# Tuning a minibinder against a TlpA family reductase

The target, a TlpA family protein disulfide reductase from unclassified Elusimicrobiota (possibly a single domain of it): MKKARGFLAARWRTLAGVSVVLAGGYWMGVWLGPHPQDFSEAPSVAADFALPDLSGKTVRLSDFKGRVVLVDFWATWCGPCLEELPDLKALYSKYKDLGFTIVGISMDDDGKEVVSPFVKENQVPYPILLAGLEPVEGFPVRGLPTAYLIDRRGFIVKKYFGFKFLEQLDKDVSALLSPGAKL

The starting design, a 72-residue minibinder: MKRKNMIVSYYKSNDGDKIFIIFQDGDDIQAFIVKRGQDPTPYEGDLDELEENSVEITKEESRELFKKLNKQ

Backbone model:
Amino acid sequence: MKKARGFLAARWRTLAGVSVVLAGGYWMGVWLGPHPQDFSEAPSVAADFALPDLSGKTVRLSDFKGRVVLVDFWATWCGPCLEELPDLKALYSKYKDLGFTIVGISMDDDGKEVVSPFVKENQVPYPILLAGLEPVEGFPVRGLPTAYLIDRRGFIVKKYFGFKFLEQLDKDVSALLSPGAKL
Amino acid sequence: MKRKNMIVSYYKSNDGDKIFIIFQDGDDIQAFIVKRGQDPTPYEGDLDELEENSVEITKEESRELFKKLNKQ
């Protein structure tokens, strides 16, 4: 109620009064994402990334061939990423035995020293890989969270720019797991 | 650092056809908009206009509205 209105008003005055703020936090929040109609783009073959997991073992996208994969780019400092984490865990739990997995790619600069304790404390049940600040070829990331939905054939069929609701993810994943799913 | 003080709030547009999601962590704001038939995307509009043209709703209300806006 009143808290929400005070929040917006206070935040707006802060932004107006502190132009310098846009140098750091503003970059993170605003700018970059295109607004694609993902269904208007032809599917493309996902590039085969190779990234270390939290133990230092190299994991490739091709290790998950035959499954529907949600490749989720995130960071421990990304507020919207943290808000959606329970939904991603629920999505994984629901579909992991039906040919689905999530592969979380951390963009944390501090690498496993920050990411490992976070994953343990939050009981993240799916594979987590480390990209740091390095671009991952074939998976442009202009802001976080960013995710790519990959079908069983290895084609990127949908891209998500920003916060995601479980309900849409559930609909999208279930459609790809259905026996009549388009190939 | 941990996100100890992050505030998340949800809004419905006055005409009921959009959802806004606001994430505040100290001085940093990220906002997302949901239009009918679409996933959330970054909101690049004026936050004062958002405040004037929307009302706060609960997270549960936002999920129900999202389902309504994206009904097949």

The site centered on target Gly79, Pro80, Phe163 and Phe165, with the acidic Glu83, Asp87 and Glu167 alongside. The binder covered it with its strands and second helix, while its first helix met the target's N-terminal segment. All structures and effects on binding below were computed by a structure prediction model, not measured.

## Step 1: R3V and I7M

Binder Arg3 hydrogen-bonded to the backbone of target Trp77 and lay against Trp77 and Leu82; binder Ile7 grazed target Lys3. With R3V and I7M, predicted affinity was essentially unchanged, and neither was kept. Val3 retained only Leu82, and Met7 had no lasting contact, suggesting that the arginine's bond contributed little.

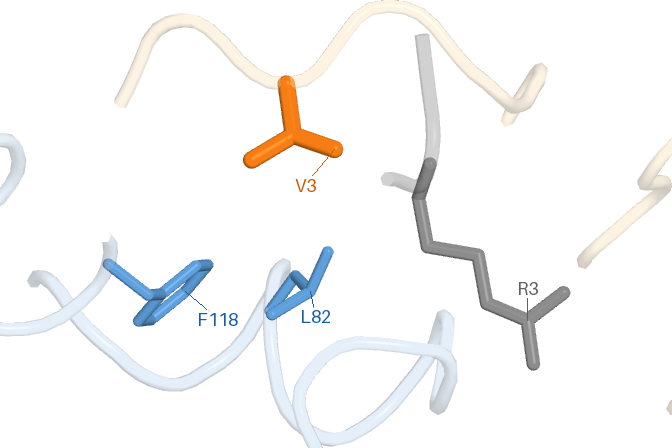
R3V near target Leu82 and Phe118, with the old binder overlaid on the new pose (old side chain gray, new orange, target blue). Throughout, dashed lines are the polar contacts of just the one model drawn; the text goes by what most predictions agree on, which may be fewer bonds.

## Step 2: K2L

K2L replaced a binder lysine that only brushed target Glu121. The calculation showed no preference, so the starting design stayed. Leu2 found no steady partner, and binder Arg3 lost its contacts in a shifted pose, again at no apparent cost.

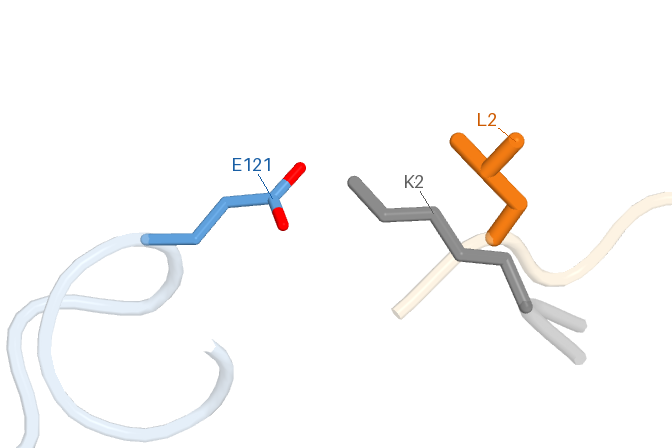
K2L with target Glu121.

## Step 3: Y10A and F23L

These mutations shrank binder Tyr10, hydrogen-bonded to target Glu83, and binder Phe23, which covered Gly79, Pro80, Glu83 and Phe163. The variant was far less likely to bind, by the model, and was dropped. It could not be placed reliably. Removing both rings probably hollowed out the interface, though their separate shares are unknown.

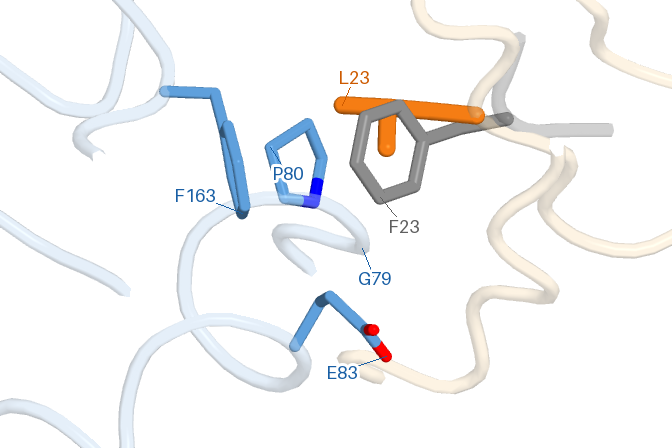
F23L overlaid on the earlier pose, with target Gly79, Pro80, Glu83 and Phe163.

## Step 4: Q38R and D48Y

Binder Gln38 skimmed target Gln37, while binder Asp48 had no regular partner. Q38R and D48Y left predicted affinity about level and were not adopted. Arg38 grazed target Pro36, and Tyr48 settled against Leu8, Trp12 and Leu15. Extra hydrophobic contact with this outlying segment seemingly added little.

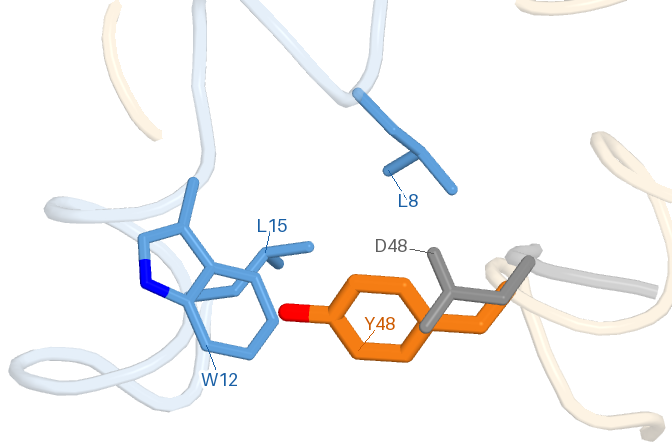
D48Y with target Leu8, Trp12 and Leu15.

## Step 5: M6Q and Y10W

M6Q and Y10W altered the binder's first strand, where Met6 rested on target Gly79 and Tyr10 bonded to Glu83. Predicted affinity was higher, and this became the working design. In a shifted pose, Gln6 still touched Gly79, Trp10 spanned Glu83, Phe163 and Phe165, and binder Ile21 reached Phe163. The larger ring plausibly covered the phenylalanines better, but neither mutation was tested alone.

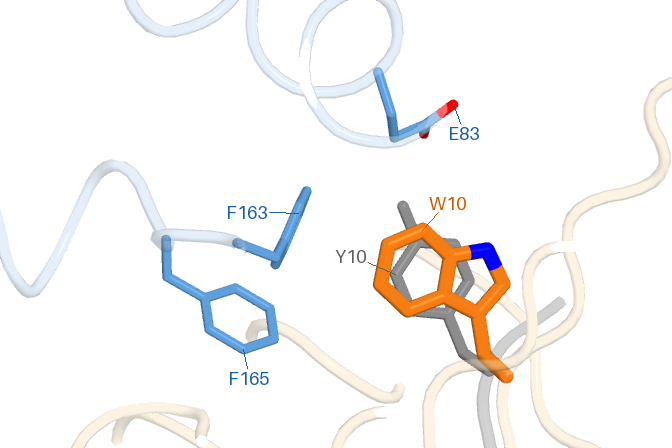
Y10W with target Glu83, Phe163 and Phe165.

## Step 6: F66Y

F66Y added a hydroxyl to a binder ring lying against target Phe165, Glu167 and Gln168. The calculation neither favored nor disfavored it, and Phe66 stayed. Although the pose moved, Tyr66 kept the same partners, so the shared ring probably did the work.

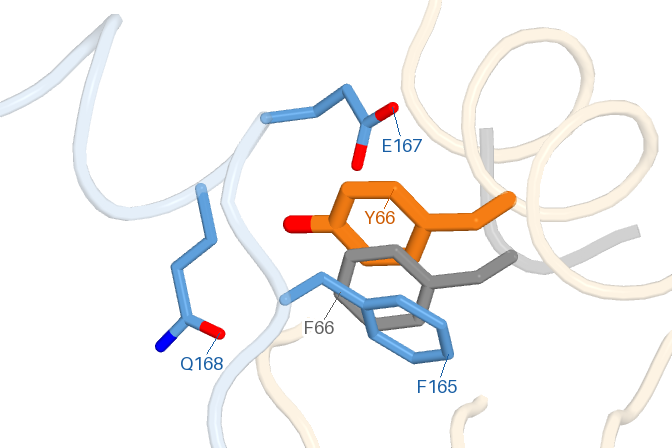
F66Y with target Phe165, Glu167 and Gln168.

## Step 7: K2L

K2L was tried again, now in a design where binder Lys2 had no stable target contact. Predicted affinity was much higher, and the mutation joined the working design. As the pose shifted, Leu2 took over target Gly79 from binder Gln6, which now hydrogen-bonded to the Trp77 backbone; binder Arg3 bonded to Thr76. Glycine leaves room for a nonpolar neighbor, but the contrast with step 2 suggests that leucine's benefit depended on the step 5 mutations.

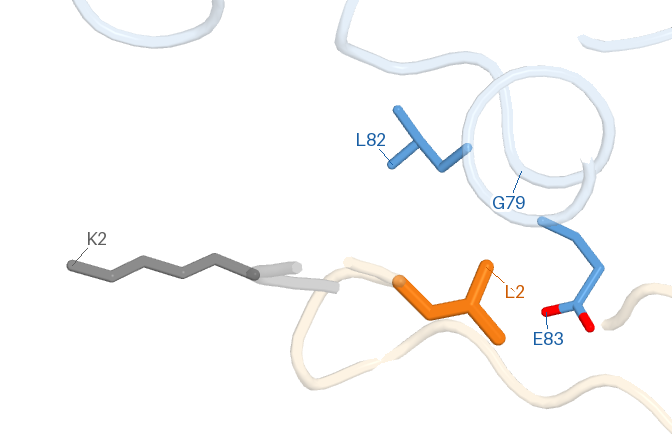
K2L near target Gly79, Leu82 and Glu83, with the old binder overlaid on the new pose.

## Step 8: L2S and Q30Y

Binder Leu2 sat on target Gly79, and binder Gln30 hydrogen-bonded to the Leu144 backbone. The calculation strongly disfavored L2S with Q30Y, and both were discarded. No dependable pose emerged. Serine may have left Gly79 uncovered, or tyrosine may have been too bulky for the glutamine's place.

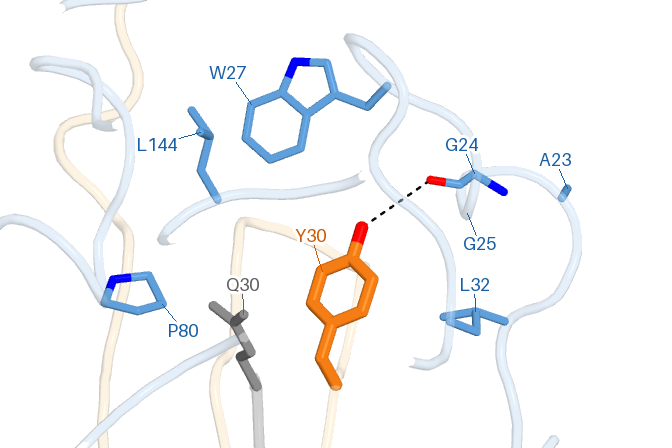
Q30Y amid target residues including Trp27, Leu32, Pro80 and Leu144.

## Step 9: R3K and I29V

R3K and I29V changed binder Arg3, bonded to target Thr76 and touching Trp77, and binder Ile29, which contacted Leu8 and Trp12. The variant was about as likely to bind, by the model, and was set aside. The pose moved, bringing Lys3 to target Leu82 and Val29 to Leu15. The Thr76 bonds appeared dispensable.

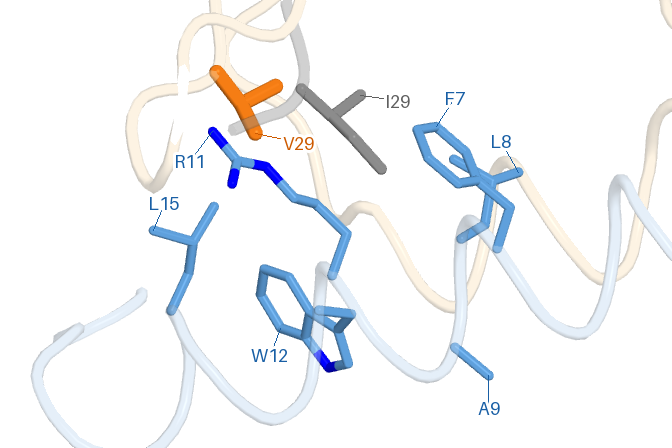
I29V with target residues including Leu8, Trp12 and Leu15.

## Step 10: I29L and F66Y

I29L changed the binder strand residue touching target Leu8 and Trp12, while F66Y revisited the ring beside Phe165, Glu167 and Gln168. Predicted affinity fell sharply, so neither was retained. Tyr66 kept its partners, but Leu29 only grazed Trp12 and Leu15, and the shifted binder's Leu2 left Gly79. Since F66Y had been neutral in an earlier design, I29L was the likelier cause, perhaps because leucine lacks the strand-favoring β-branch of isoleucine and valine.

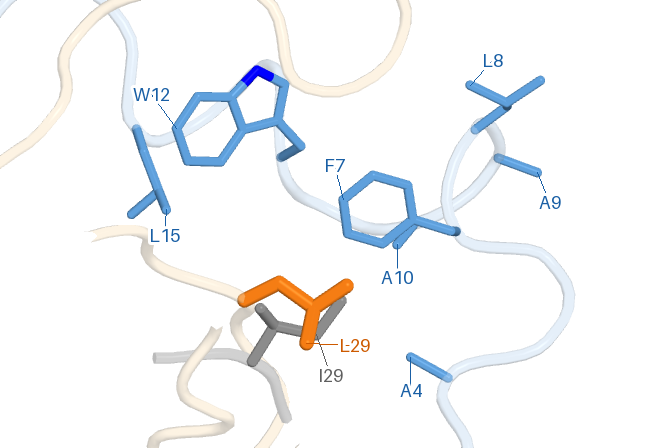
I29L with target residues including Leu8, Trp12 and Leu15.

## Step 11: E51Y and R63E

Binder Glu51 touched target Phe7; binder Arg63 formed salt bridges with Asp87 and Glu167 and leaned on Phe165. E51Y with R63E was favored by the calculation and became the working design. The pose shifted, Tyr51 had no persistent contact, and Glu63 stayed on Phe165 while approaching the like-charged Asp87. These contacts do not explain the gain, though the salt bridges were apparently not essential.

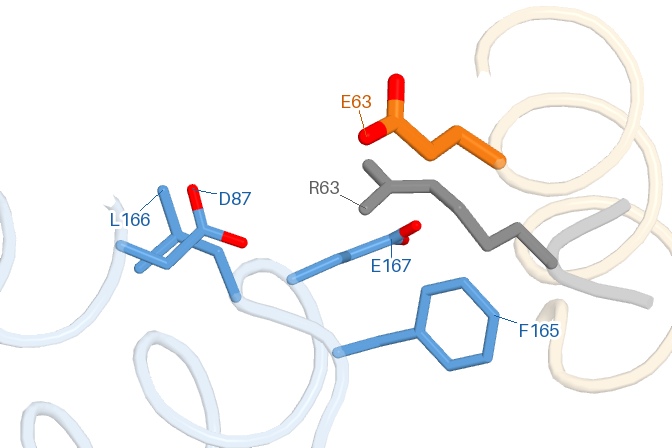
R63E with target Asp87, Phe165, Leu166 and Glu167.

## Step 12: Q6M

Q6M restored methionine where binder Gln6 hydrogen-bonded to the target Trp77 backbone. This made the design much less likely to bind, by the model, and Gln6 was retained. In the altered pose, Met6 occupied Gly79, binder Leu2 lost it, and binder Met1 left Pro86. Methionine's side chain cannot replace the amide's bond and may have competed with Leu2.

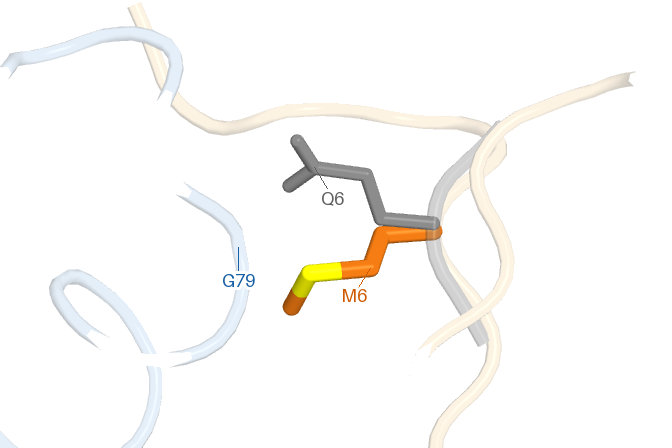
Q6M at target Gly79, with the old binder overlaid on the new pose.

## Step 13: L47I and F66L

Binder Leu47 lay along target Lys2, Lys3 and Ala4, and binder Phe66 against Phe165 and Gln168. After L47I and F66L, predicted affinity was far lower, and the pair was rejected. The model found no convincing arrangement. Either the lost ring or a β-branched residue in the first helix could have been responsible.

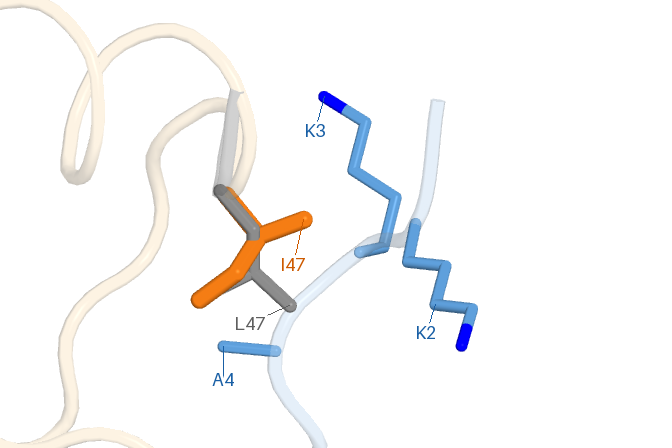
L47I overlaid on the earlier pose, with target Lys2, Lys3 and Ala4.

## Step 14: Q6N and P42E

Q6N shortened the binder side chain bonded to target Trp77, and P42E replaced a loop proline resting on Phe7 and Phe161. The calculation disfavored the pair heavily, leaving the working design unchanged. Asn6 sat on Gly79, binder Leu2 lost that contact as in step 12, and Glu42 had no steady partner. Asparagine may have been too short to reach Trp77, and glutamate ill suited to the aromatic surface.

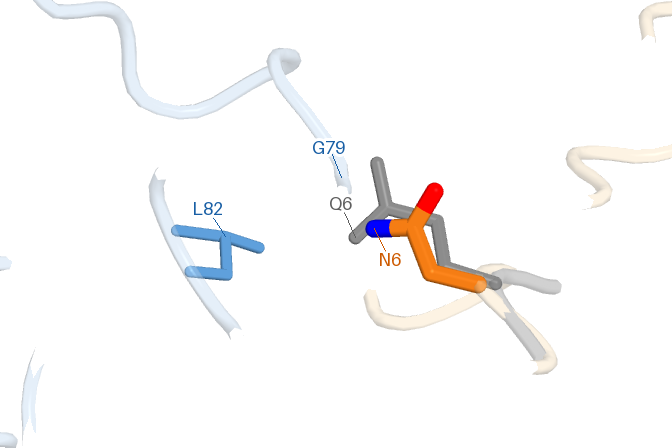
Q6N near target Gly79 and Leu82, with the old binder overlaid on the new pose.

## Step 15: L47K and K67Q

L47K and K67Q replaced binder Leu47, against target Lys2, Lys3 and Ala4, and binder Lys67, against Glu167. Predicted affinity was lower, and neither was carried forward. In a shifted pose, Gln67 gained a hydrogen bond to Glu167, but Lys47 lost hold of the target. A positive charge may have been unwelcome beside the target's lysines.

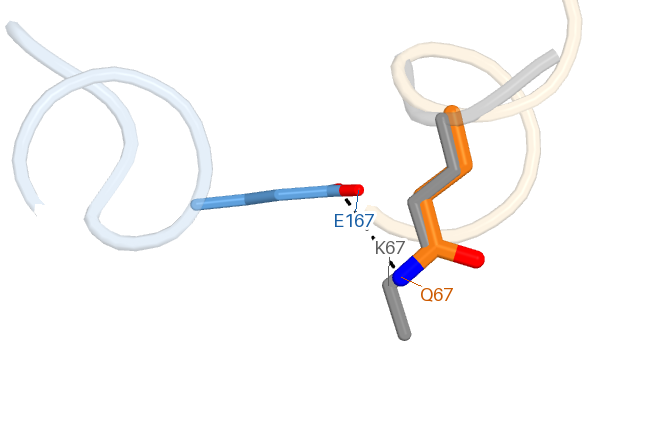
K67Q with target Glu167.

## Step 16: R3K

R3K alone replaced the binder arginine that bonded to the target Thr76 backbone and touched Trp77. Predicted affinity hardly moved, and Arg3 stayed. Lys3 merely brushed Thr76, Trp77 and Leu82, further evidence that this position was tolerant.

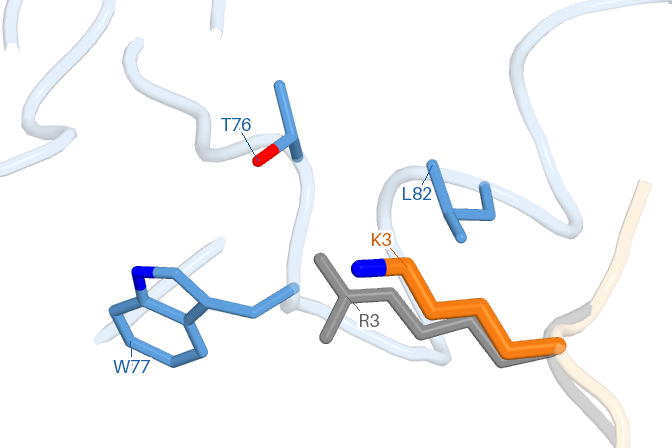
R3K near target Thr76, Trp77 and Leu82, with the old binder overlaid on the new pose.

## Step 17: P40R and L47I

Binder Pro40 nestled against target Phe163 and Phe165, and binder Leu47 against Lys2, Lys3 and Ala4. With P40R and L47I, the variant was far less likely to bind, by the model, and was dropped. Its placement was uncertain. A long, charged arginine probably fitted poorly on the phenylalanines, but L47I, shared with step 13, was also suspect.

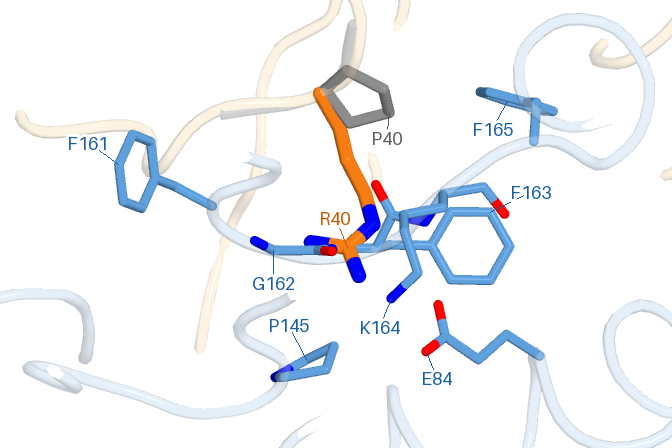
P40R overlaid on the earlier pose, with target residues including Phe163, Lys164 and Phe165.

## What the target wants from a binder

The best design came from step 11 and carried K2L, M6Q, Y10W, E51Y and R63E: MLRKNQIVSWYKSNDGDKIFIIFQDGDDIQAFIVKRGQDPTPYEGDLDELYENSVEITKEESEELFKKLNKQ

Its interface was confidently modelled, and its predicted affinity was far higher than the starting design's.

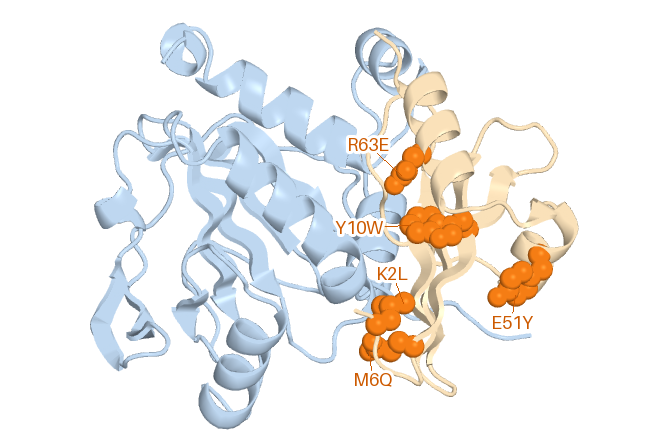
The final complex, with the target pale blue, the binder pale orange and side chains differing from the start as orange spheres.

The predictions favored broad nonpolar cover over target Pro80, Phe163 and Phe165, supplied by binder Trp10, Ile21, Phe23, Phe32, Pro40 and an aromatic ring at 66. The clearest single-mutation evidence concerned binder Leu2 on target Gly79 and binder Gln6 bonded to the Trp77 backbone, which seemed to work together. Binder Gln30, Pro42, Leu47 and a β-branched residue at 29 also appeared worth keeping, although they were changed only in pairs.

The calculations argued against methionine at binder position 6 and, less directly, against asparagine there, smaller side chains in place of the central rings, and charges at 40, 42 or 47. They gave little reward for hydrogen bonds from position 3 or extra packing from 48, and did not require salt bridges from 63.